The surface this nanobody covers on its target, a bacterial plasmid stabilization protein, is built from an N-terminal strand and the helices that follow it. Aromatic and aliphatic side chains share that face with charged lysines, arginines and glutamates.

The target sequence is: MQIEYRKKFLKQLAELPITVRPKIEQFVFEGLIKANSVFELGKVEKMQGYDGFYKVRFGDYRVGLIIKDDLVVVATVMHRKEIYKFFP

The starting nanobody, 119 residues long, is: QVQLQESGGGLVQAGGSLRLSCAASGYTSSGDLMAWYRQAPGKEREFVAAIADTGATFYADSVKGRFTISRDNAKNTVYLQMNSLKPEDTAVYYCAASVFVRGRNRIYWGQGTQVTVSS

Predicted starting complex, target first:
Amino acid sequence: MQIEYRKKFLKQLAELPITVRPKIEQFVFEGLIKANSVFELGKVEKMQGYDGFYKVRFGDYRVGLIIKDDLVVVATVMHRKEIYKFFP
Amino acid sequence: QVQLQESGGGLVQAGGSLRLSCAASGYTSSGDLMAWYRQAPGKEREFVAAIADTGATFYADSVKGRFTISRDNAKNTVYLQMNSLKPEDTAVYYCAASVFVRGRNRIYWGQGTQVTVSS
């Protein structure tokens, strides 16, 4: 499994509240690295109407993923109120 | 061919410091994420720290406040300054880089450098 971290995601991650940021860091920097498939990590939800686009919930925040073949793109992280307006 | 070479490992007493270096070769692009991971005997590889080309840094809770990651983009080199070392920091430390090469994003790994912290 190949992983890409978009610059936008890394900037957004660095700005997250301390209460949620460590859980997301653990998911993207440790969980994804260890996994053979992102789906074995649980809680990955397909975005309705968009093939290849997924989200993962962390409290009030959502991590947007793009999955194509063996590539997982960590594209964005936003508050749940915002992500459905801007992702995909 | 992308290659990563770690250096700076060794034996140090608890409370001591070490500085690890990782030089990347075989590509010239910037904009990638560079990171340190570690693996102790009988344990899974774990995340230590990462740094983006923007300078944003990320740390595992177990090293926060003691370790500092930095990079020199002109040299494609990442550093890990390790202070206040503890016996539980004993591990092989691996450099990693997420690089876009020939239409694919790939994570490349170094060979590792041993860090041993004695009590």

Residues are numbered sequentially along each chain, not by an antibody scheme. Every structure and outcome here is computed rather than measured, and may be mistaken. All swaps are in the binder, and each variant is built on and compared with the reference, the best design so far.

Compared with the starting design, does the variant with L33V and R106K have improved predicted binding? No, it declines sharply. In CDR1, Leu33 lies against the target's Tyr5, Leu10 and Phe29, and the shorter valine no longer reaches Phe29. In CDR3, lysine gives up Arg106's faint contact with target Gln2, while framework Phe47 loses its backbone hydrogen bond to target Glu30. Poorer hydrophobic filling is a plausible cause, though the two swaps cannot be separated.

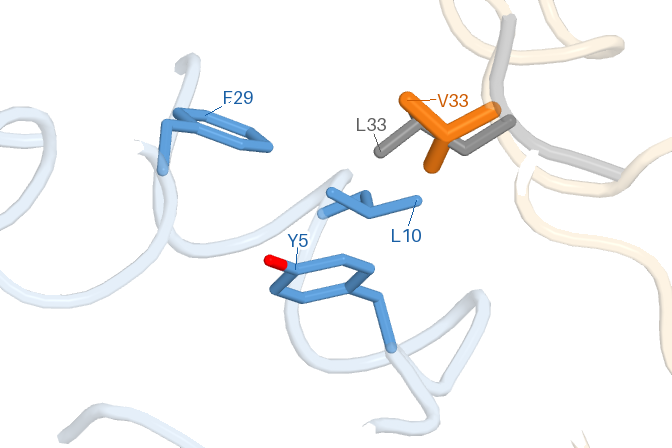
L33V beside target Tyr5, Leu10 and Phe29, with the old side chain gray, the new one orange and the target's residues blue. Dashes in these pictures mark polar contacts in a single prediction; the discussion ignores those that don't recur across predictions.

In the model, do A52I and D53E tighten or loosen the complex? They tighten it, and this variant becomes the reference. In CDR2, Ala52 only grazes target Leu10, whereas isoleucine is long enough to rest against it. Glu53 keeps the salt bridge that aspartate makes with target Lys7. Nearby, binder Thr54 gains contact with target Lys11, and binder Phe58 lets go of Leu10. The added nonpolar bulk may be what helps, but the gain belongs to the pair.

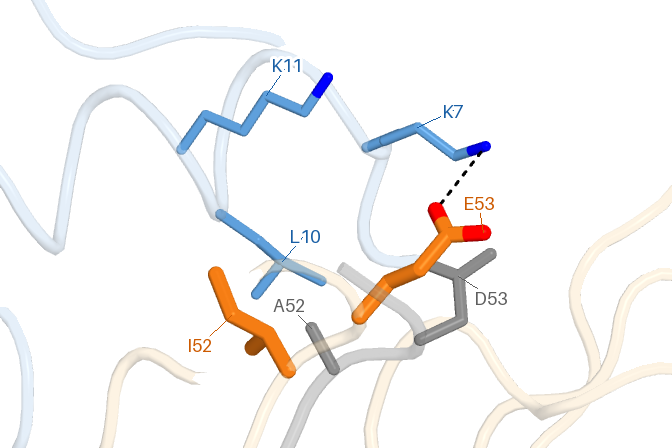
A52I and D53E with target Lys7, Leu10 and Lys11.

Can F58Y be expected to benefit engagement of the target? No, it is predicted to be severely detrimental. Phe58 of CDR2 sits among the target's helical residues Leu13, Ala14, Arg21, Glu25 and Phe29. Tyrosine keeps those neighbors and adds a hydrogen bond to the backbone of target Leu10, while binder Thr54 loses contact with target Lys11. Burying a hydroxyl in a snug, largely nonpolar site probably costs more than the new bond repays.

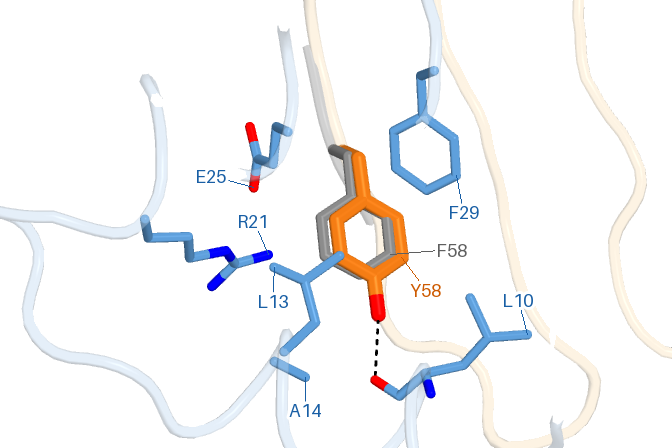
F58Y among target Leu10, Leu13, Ala14, Arg21, Glu25 and Phe29.

How does the variant with S29F, T54N and I107L compare in predicted affinity? It matches the reference closely and is not carried forward. Binder position 29, in CDR1, has no lasting contact with the target as either residue. Asn54 only brushes target Lys11, and in CDR3, Leu107 trades isoleucine's firm contact with target Ile3 and Tyr5 for a light touch on these and Ile33. Binder Phe47 gains packing against target Glu30, so the losses may be either minor or offset.

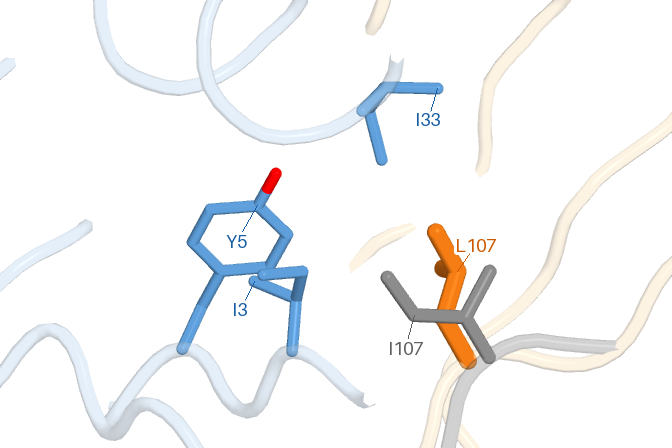
I107L near target Ile3, Tyr5 and Ile33.

Does the variant with F58Y and I107V enhance modelled binding? No, it greatly reduces it. The swaps add a hydroxyl among the target's helices and shorten the side chain that meets target Ile3 and Tyr5. The model cannot place this binder reliably, so there are no new contacts to interpret, but the result agrees with that of F58Y alone.

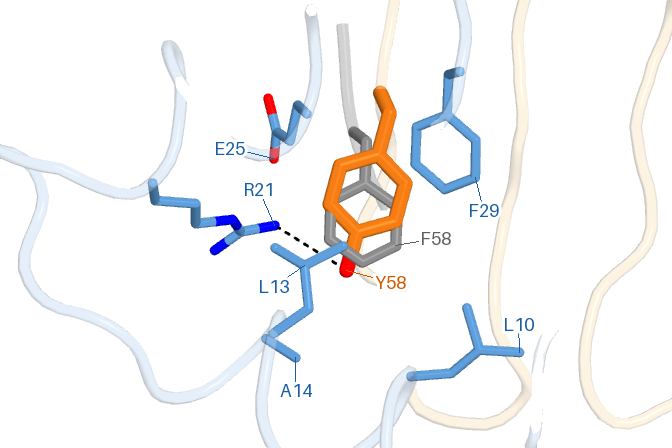
F58Y with target Leu13, Ala14, Phe29 and their neighbors.

Is predicted binding improved by F58S? No, it drops far below the reference. Serine is small and polar, and cannot span the space from target Leu13 to Phe29 that the phenyl ring occupies. No dependable arrangement of the complex emerges, so an unfilled hydrophobic site is only the likely explanation.

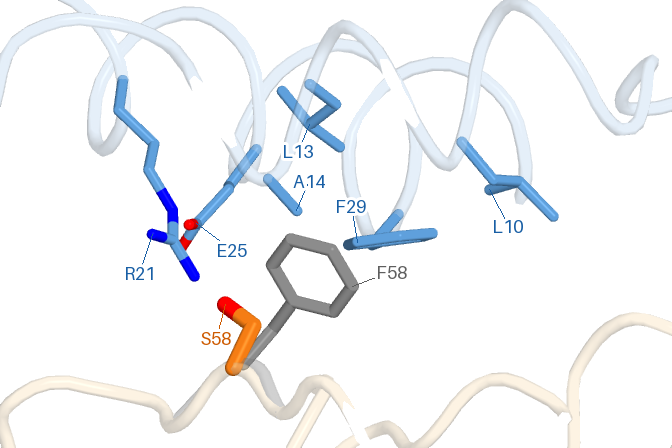
F58S laid onto the reference's pose, with target Leu13, Ala14, Arg21, Glu25 and Phe29.

Do I52W, T54W and R104I together tighten or loosen the computed complex? They loosen it greatly. In the reference, binder Ile52, Thr54 and Arg104 lean on target Leu10, Lys11 and Leu71, respectively. Two bulky indoles might crowd CDR2 against the helix, and CDR3 also loses a positive charge. The variant's placement is too uncertain to show which matters.

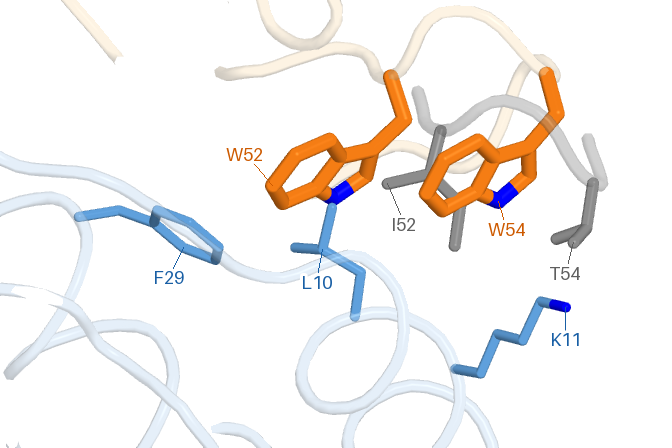
I52W and T54W with target Leu10, Lys11 and Phe29.

Can V99I be regarded as beneficial in the model? Yes, it is beneficial, and the variant is the new reference. Isoleucine adds a carbon to this branched CDR3 side chain, yet neither residue makes sustained contact with the target. The contacts do not explain the gain.

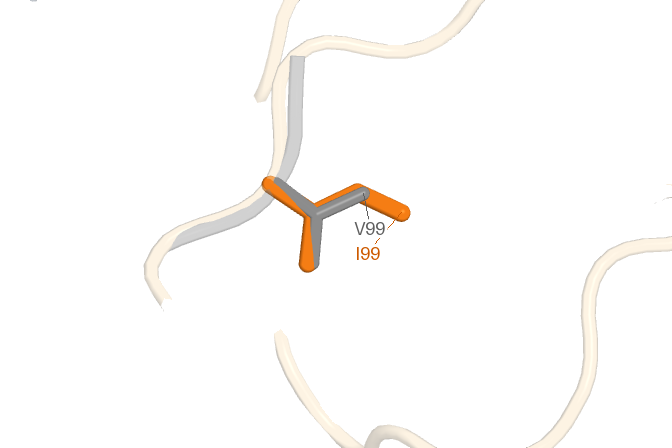
V99I, with no target residue close enough to be drawn.

Where does the variant with G31P, E53D and I107L stand in expected affinity? It outperforms the reference and takes its place. Position 31 in CDR1 holds no steady contact before or after, Asp53 preserves the salt bridge to target Lys7, and Leu107 touches target Ile3 and Tyr5 more lightly than isoleucine does. Along the target's strand, binder Arg104 shifts its packing from Leu71 to Glu4, and binder Asn105 from Glu4 to Tyr5. Proline may stiffen its loop, or CDR3 may sit better, but no single swap can take the credit.

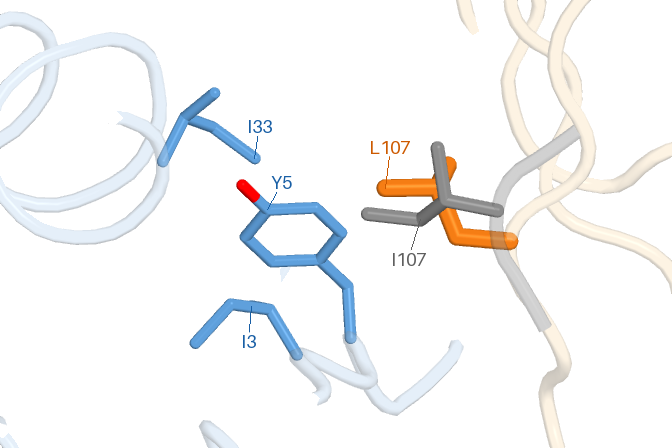
I107L alongside target Ile3, Tyr5 and Ile33.

Are I52Y and N105Y predicted to enhance binding? No, they reduce it. Binder Tyr52 reaches beyond target Leu10 to Leu13, Ala14 and Phe29, and hydrogen bonds to Glu25, but binder Leu33 loses target Tyr5 and Leu10. Binder Tyr105 lies along target Tyr5, Arg6 and Lys7, without the backbone hydrogen bond that Asn105 makes to target Glu4. The large rings seem to win their contacts at the expense of more useful ones.

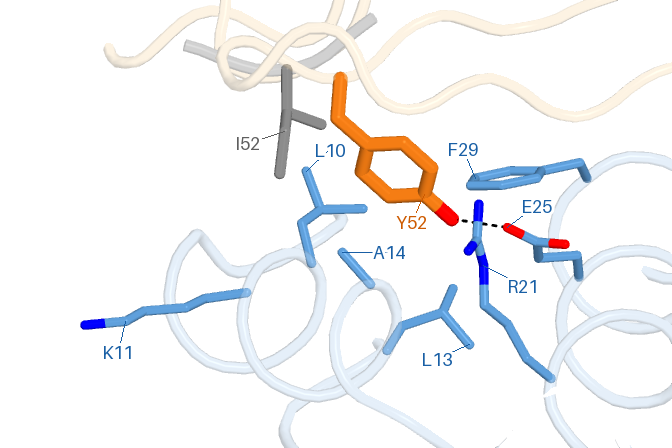
I52Y with target Leu10, Leu13, Ala14, Glu25 and Phe29.

Against the reference, does the variant with R104E, N105Y and L107I show improved binding in the model? No, it declines steeply. Binder Arg104 hydrogen bonds to target Gln2 and forms a salt bridge with Glu4, whereas glutamate keeps neither and may be repelled. Tyr105 lacks the backbone bond to that same Glu4, although Ile107 regains firm contact with target Ile3 and Tyr5. Target Lys7 also switches its salt bridge from binder Asp53 to Asp32, and binder Phe47 loses its bond to target Glu30. Charge reversal is one reasonable suspect among several.

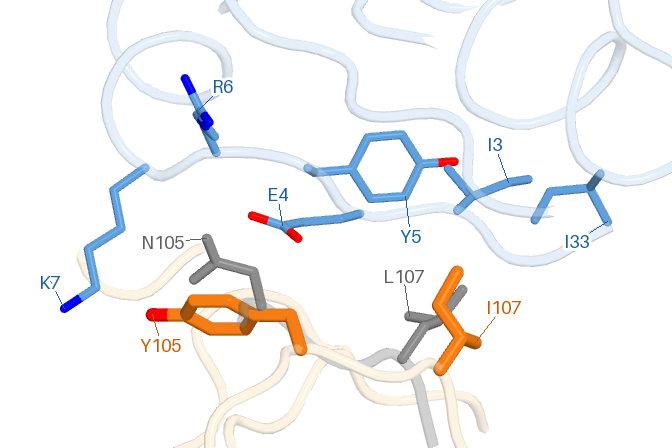
N105Y and L107I with target Ile3, Glu4, Tyr5, Arg6, Lys7 and Ile33.

On the present reference, does F58Y tighten or loosen the modelled complex? It loosens it greatly. Here tyrosine retains target Leu13, Glu25 and Phe29, slips away from Ala14 and Arg21, and forms no hydrogen bond with the target. With or without a bonding partner, the hydroxyl appears to suit this site poorly.

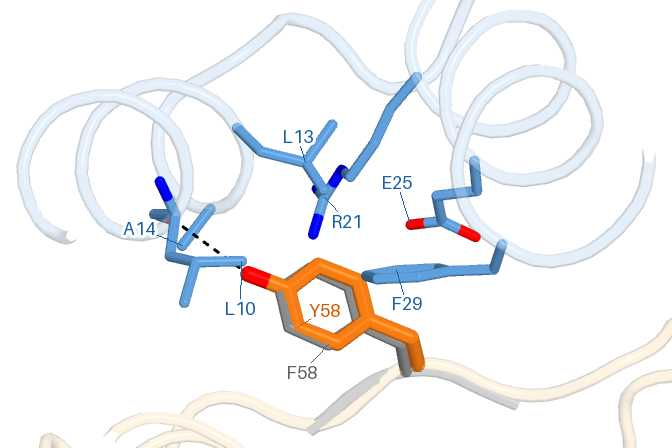
F58Y beside target Leu13, Ala14, Arg21, Glu25 and Phe29.

Can L33I, F58Y and N105Y together be counted as beneficial for predicted engagement? No, they are highly detrimental. They alter the branching of the side chain over target Tyr5, Leu10 and Phe29, add the hydroxyl among the helices, and replace the asparagine bonded to target Glu4. The model yields no trustworthy complex. F58Y could account for the loss by itself, so we learn little about its companions.

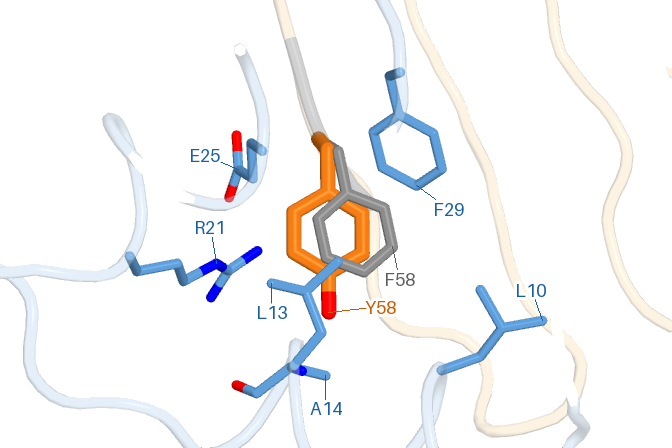
F58Y superimposed on the reference's pose, near target Leu13, Ala14, Glu25 and Phe29.

How does the computed affinity of the variant with T54D, F58Y and I99V compare? It falls far short of the reference. Asp54 turns threonine's contact with target Lys11 into a salt bridge, and Tyr58 hydrogen bonds to the backbone of target Leu10 and Ala14. Val99, still without steady target contact, undoes an earlier gain, and binder Phe47 loses its bond to target Glu30. New polar bonds evidently need not rescue a variant that carries two individually unfavorable residues.

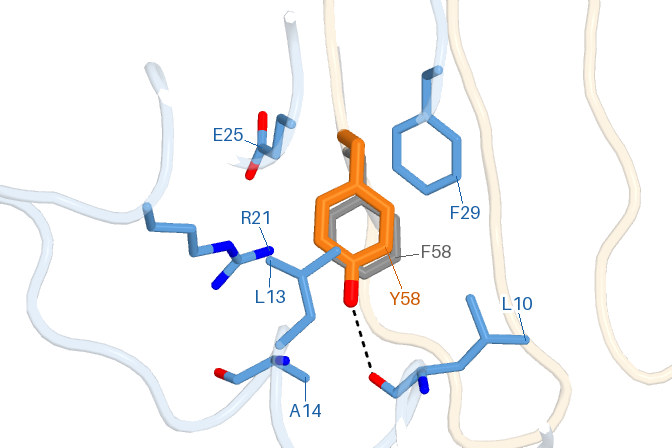
F58Y with target Leu10, Leu13, Ala14, Arg21, Glu25 and Phe29.

Does the variant with L33V, F58W and N105H enhance predicted binding? No, it reduces it drastically. Valine shortens the side chain that reaches target Phe29, tryptophan puts a larger ring among the helices, and histidine replaces the asparagine beside target Glu4 and Tyr5. A gap in one place and crowding in another would make sense, but the model settles on no reliable structure to check this against.

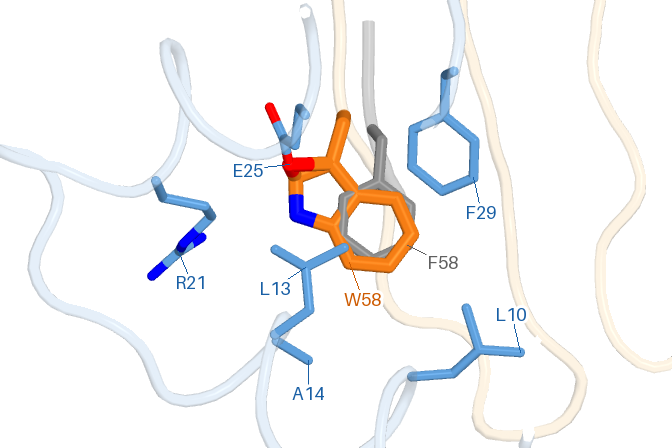
F58W among target Leu13, Ala14, Arg21, Glu25 and Phe29.

Does modelled binding improve with R104A? No, it declines. Alanine merely skims target Glu4, giving up arginine's salt bridge to it and the hydrogen bond to target Gln2. Binder Asp32 and Asn105 also lose their packing against target Lys7 and Tyr5, respectively. Because this swap comes alone, it supports the idea that a long, positive side chain suits this part of the strand.

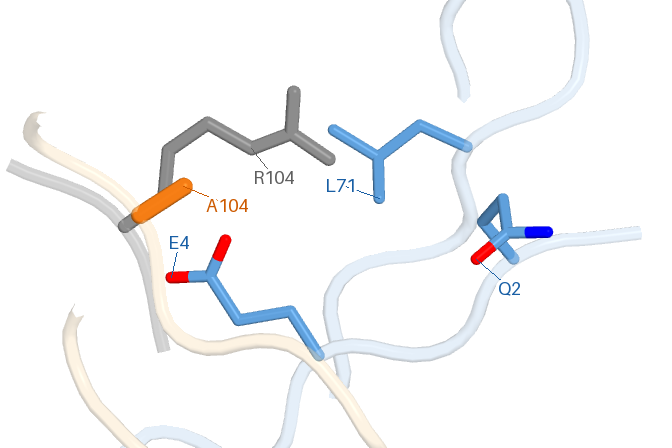
R104A with target Gln2, Glu4 and Leu71.

In the computation, does T54W tighten or loosen the complex? It loosens it. Tryptophan keeps threonine's contact with target Lys11 and extends to Ala14, while in CDR3, Asn105 loses target Tyr5 and Arg104 picks up target Leu71. The bulk may nudge the binder out of its seat, though the contacts give no clear reason.

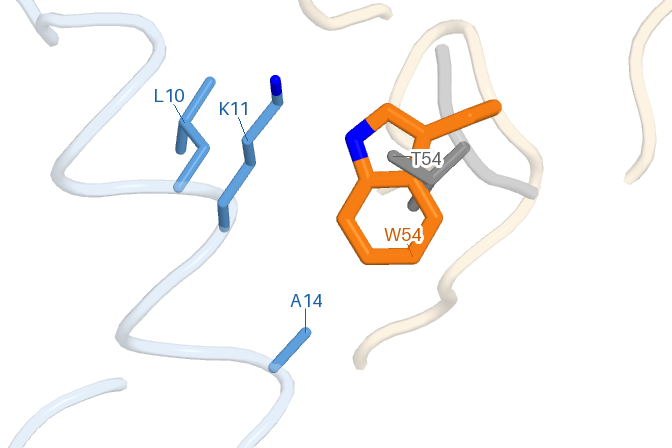
T54W beside target Lys11 and Ala14.

The best design overall is the reference formed by G31P, E53D and I107L, and its predicted binding is far better than that of the start. It differs from the start by G31P, A52I, V99I and I107L, since position 53 has returned to aspartate, and its interface is modelled with confidence.

Its sequence is: QVQLQESGGGLVQAGGSLRLSCAASGYTSSPDLMAWYRQAPGKEREFVAAIIDTGATFYADSVKGRFTISRDNAKNTVYLQMNSLKPEDTAVYYCAASIFVRGRNRLYWGQGTQVTVSS

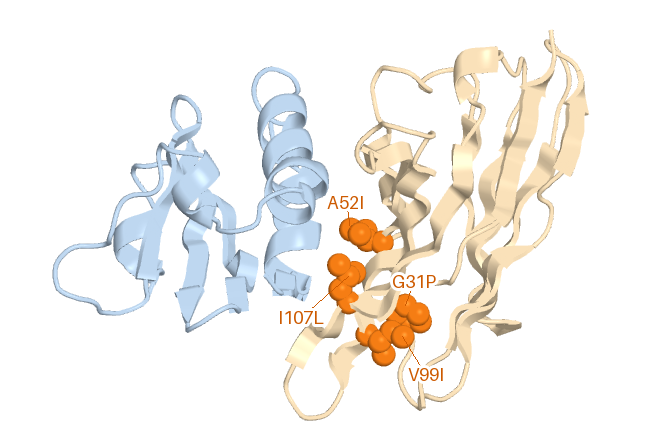
The whole final complex, with the target pale blue, the binder pale orange and the side chains that differ from the start as orange spheres.

So what does this target want from a binder? The predictions favor a closely fitted hydrophobic center, with binder Phe58 among the helices, Leu33 across target Tyr5, Leu10 and Phe29, and a medium aliphatic residue such as Ile52 against target Leu10. The framework's Tyr37, Phe47 and Trp109 extend this patch over target Phe29 and Ile33, and its Glu44 pairs with target Lys34, although no swap tests these.

Around that center, the predictions favor an acid at binder position 53 for target Lys7, Arg104 for target Gln2 and Glu4, and Asn105 with its backbone bond to the strand. A modest side chain suits binder position 54, and either leucine or isoleucine serves at 107. Binder Ile99 is preferred to valine despite having no steady contact, while Pro31 is supported only as part of a group.

Above all, the predictions argue against replacing binder Phe58, even with tyrosine. They also disfavor removing Arg104 or placing tryptophan at 54 and, less certainly because those swaps come in combinations, shortening Leu33 or putting large rings at 52 and 105. On this surface, an extra hydrogen bond or a broader contact does not by itself mean tighter predicted binding.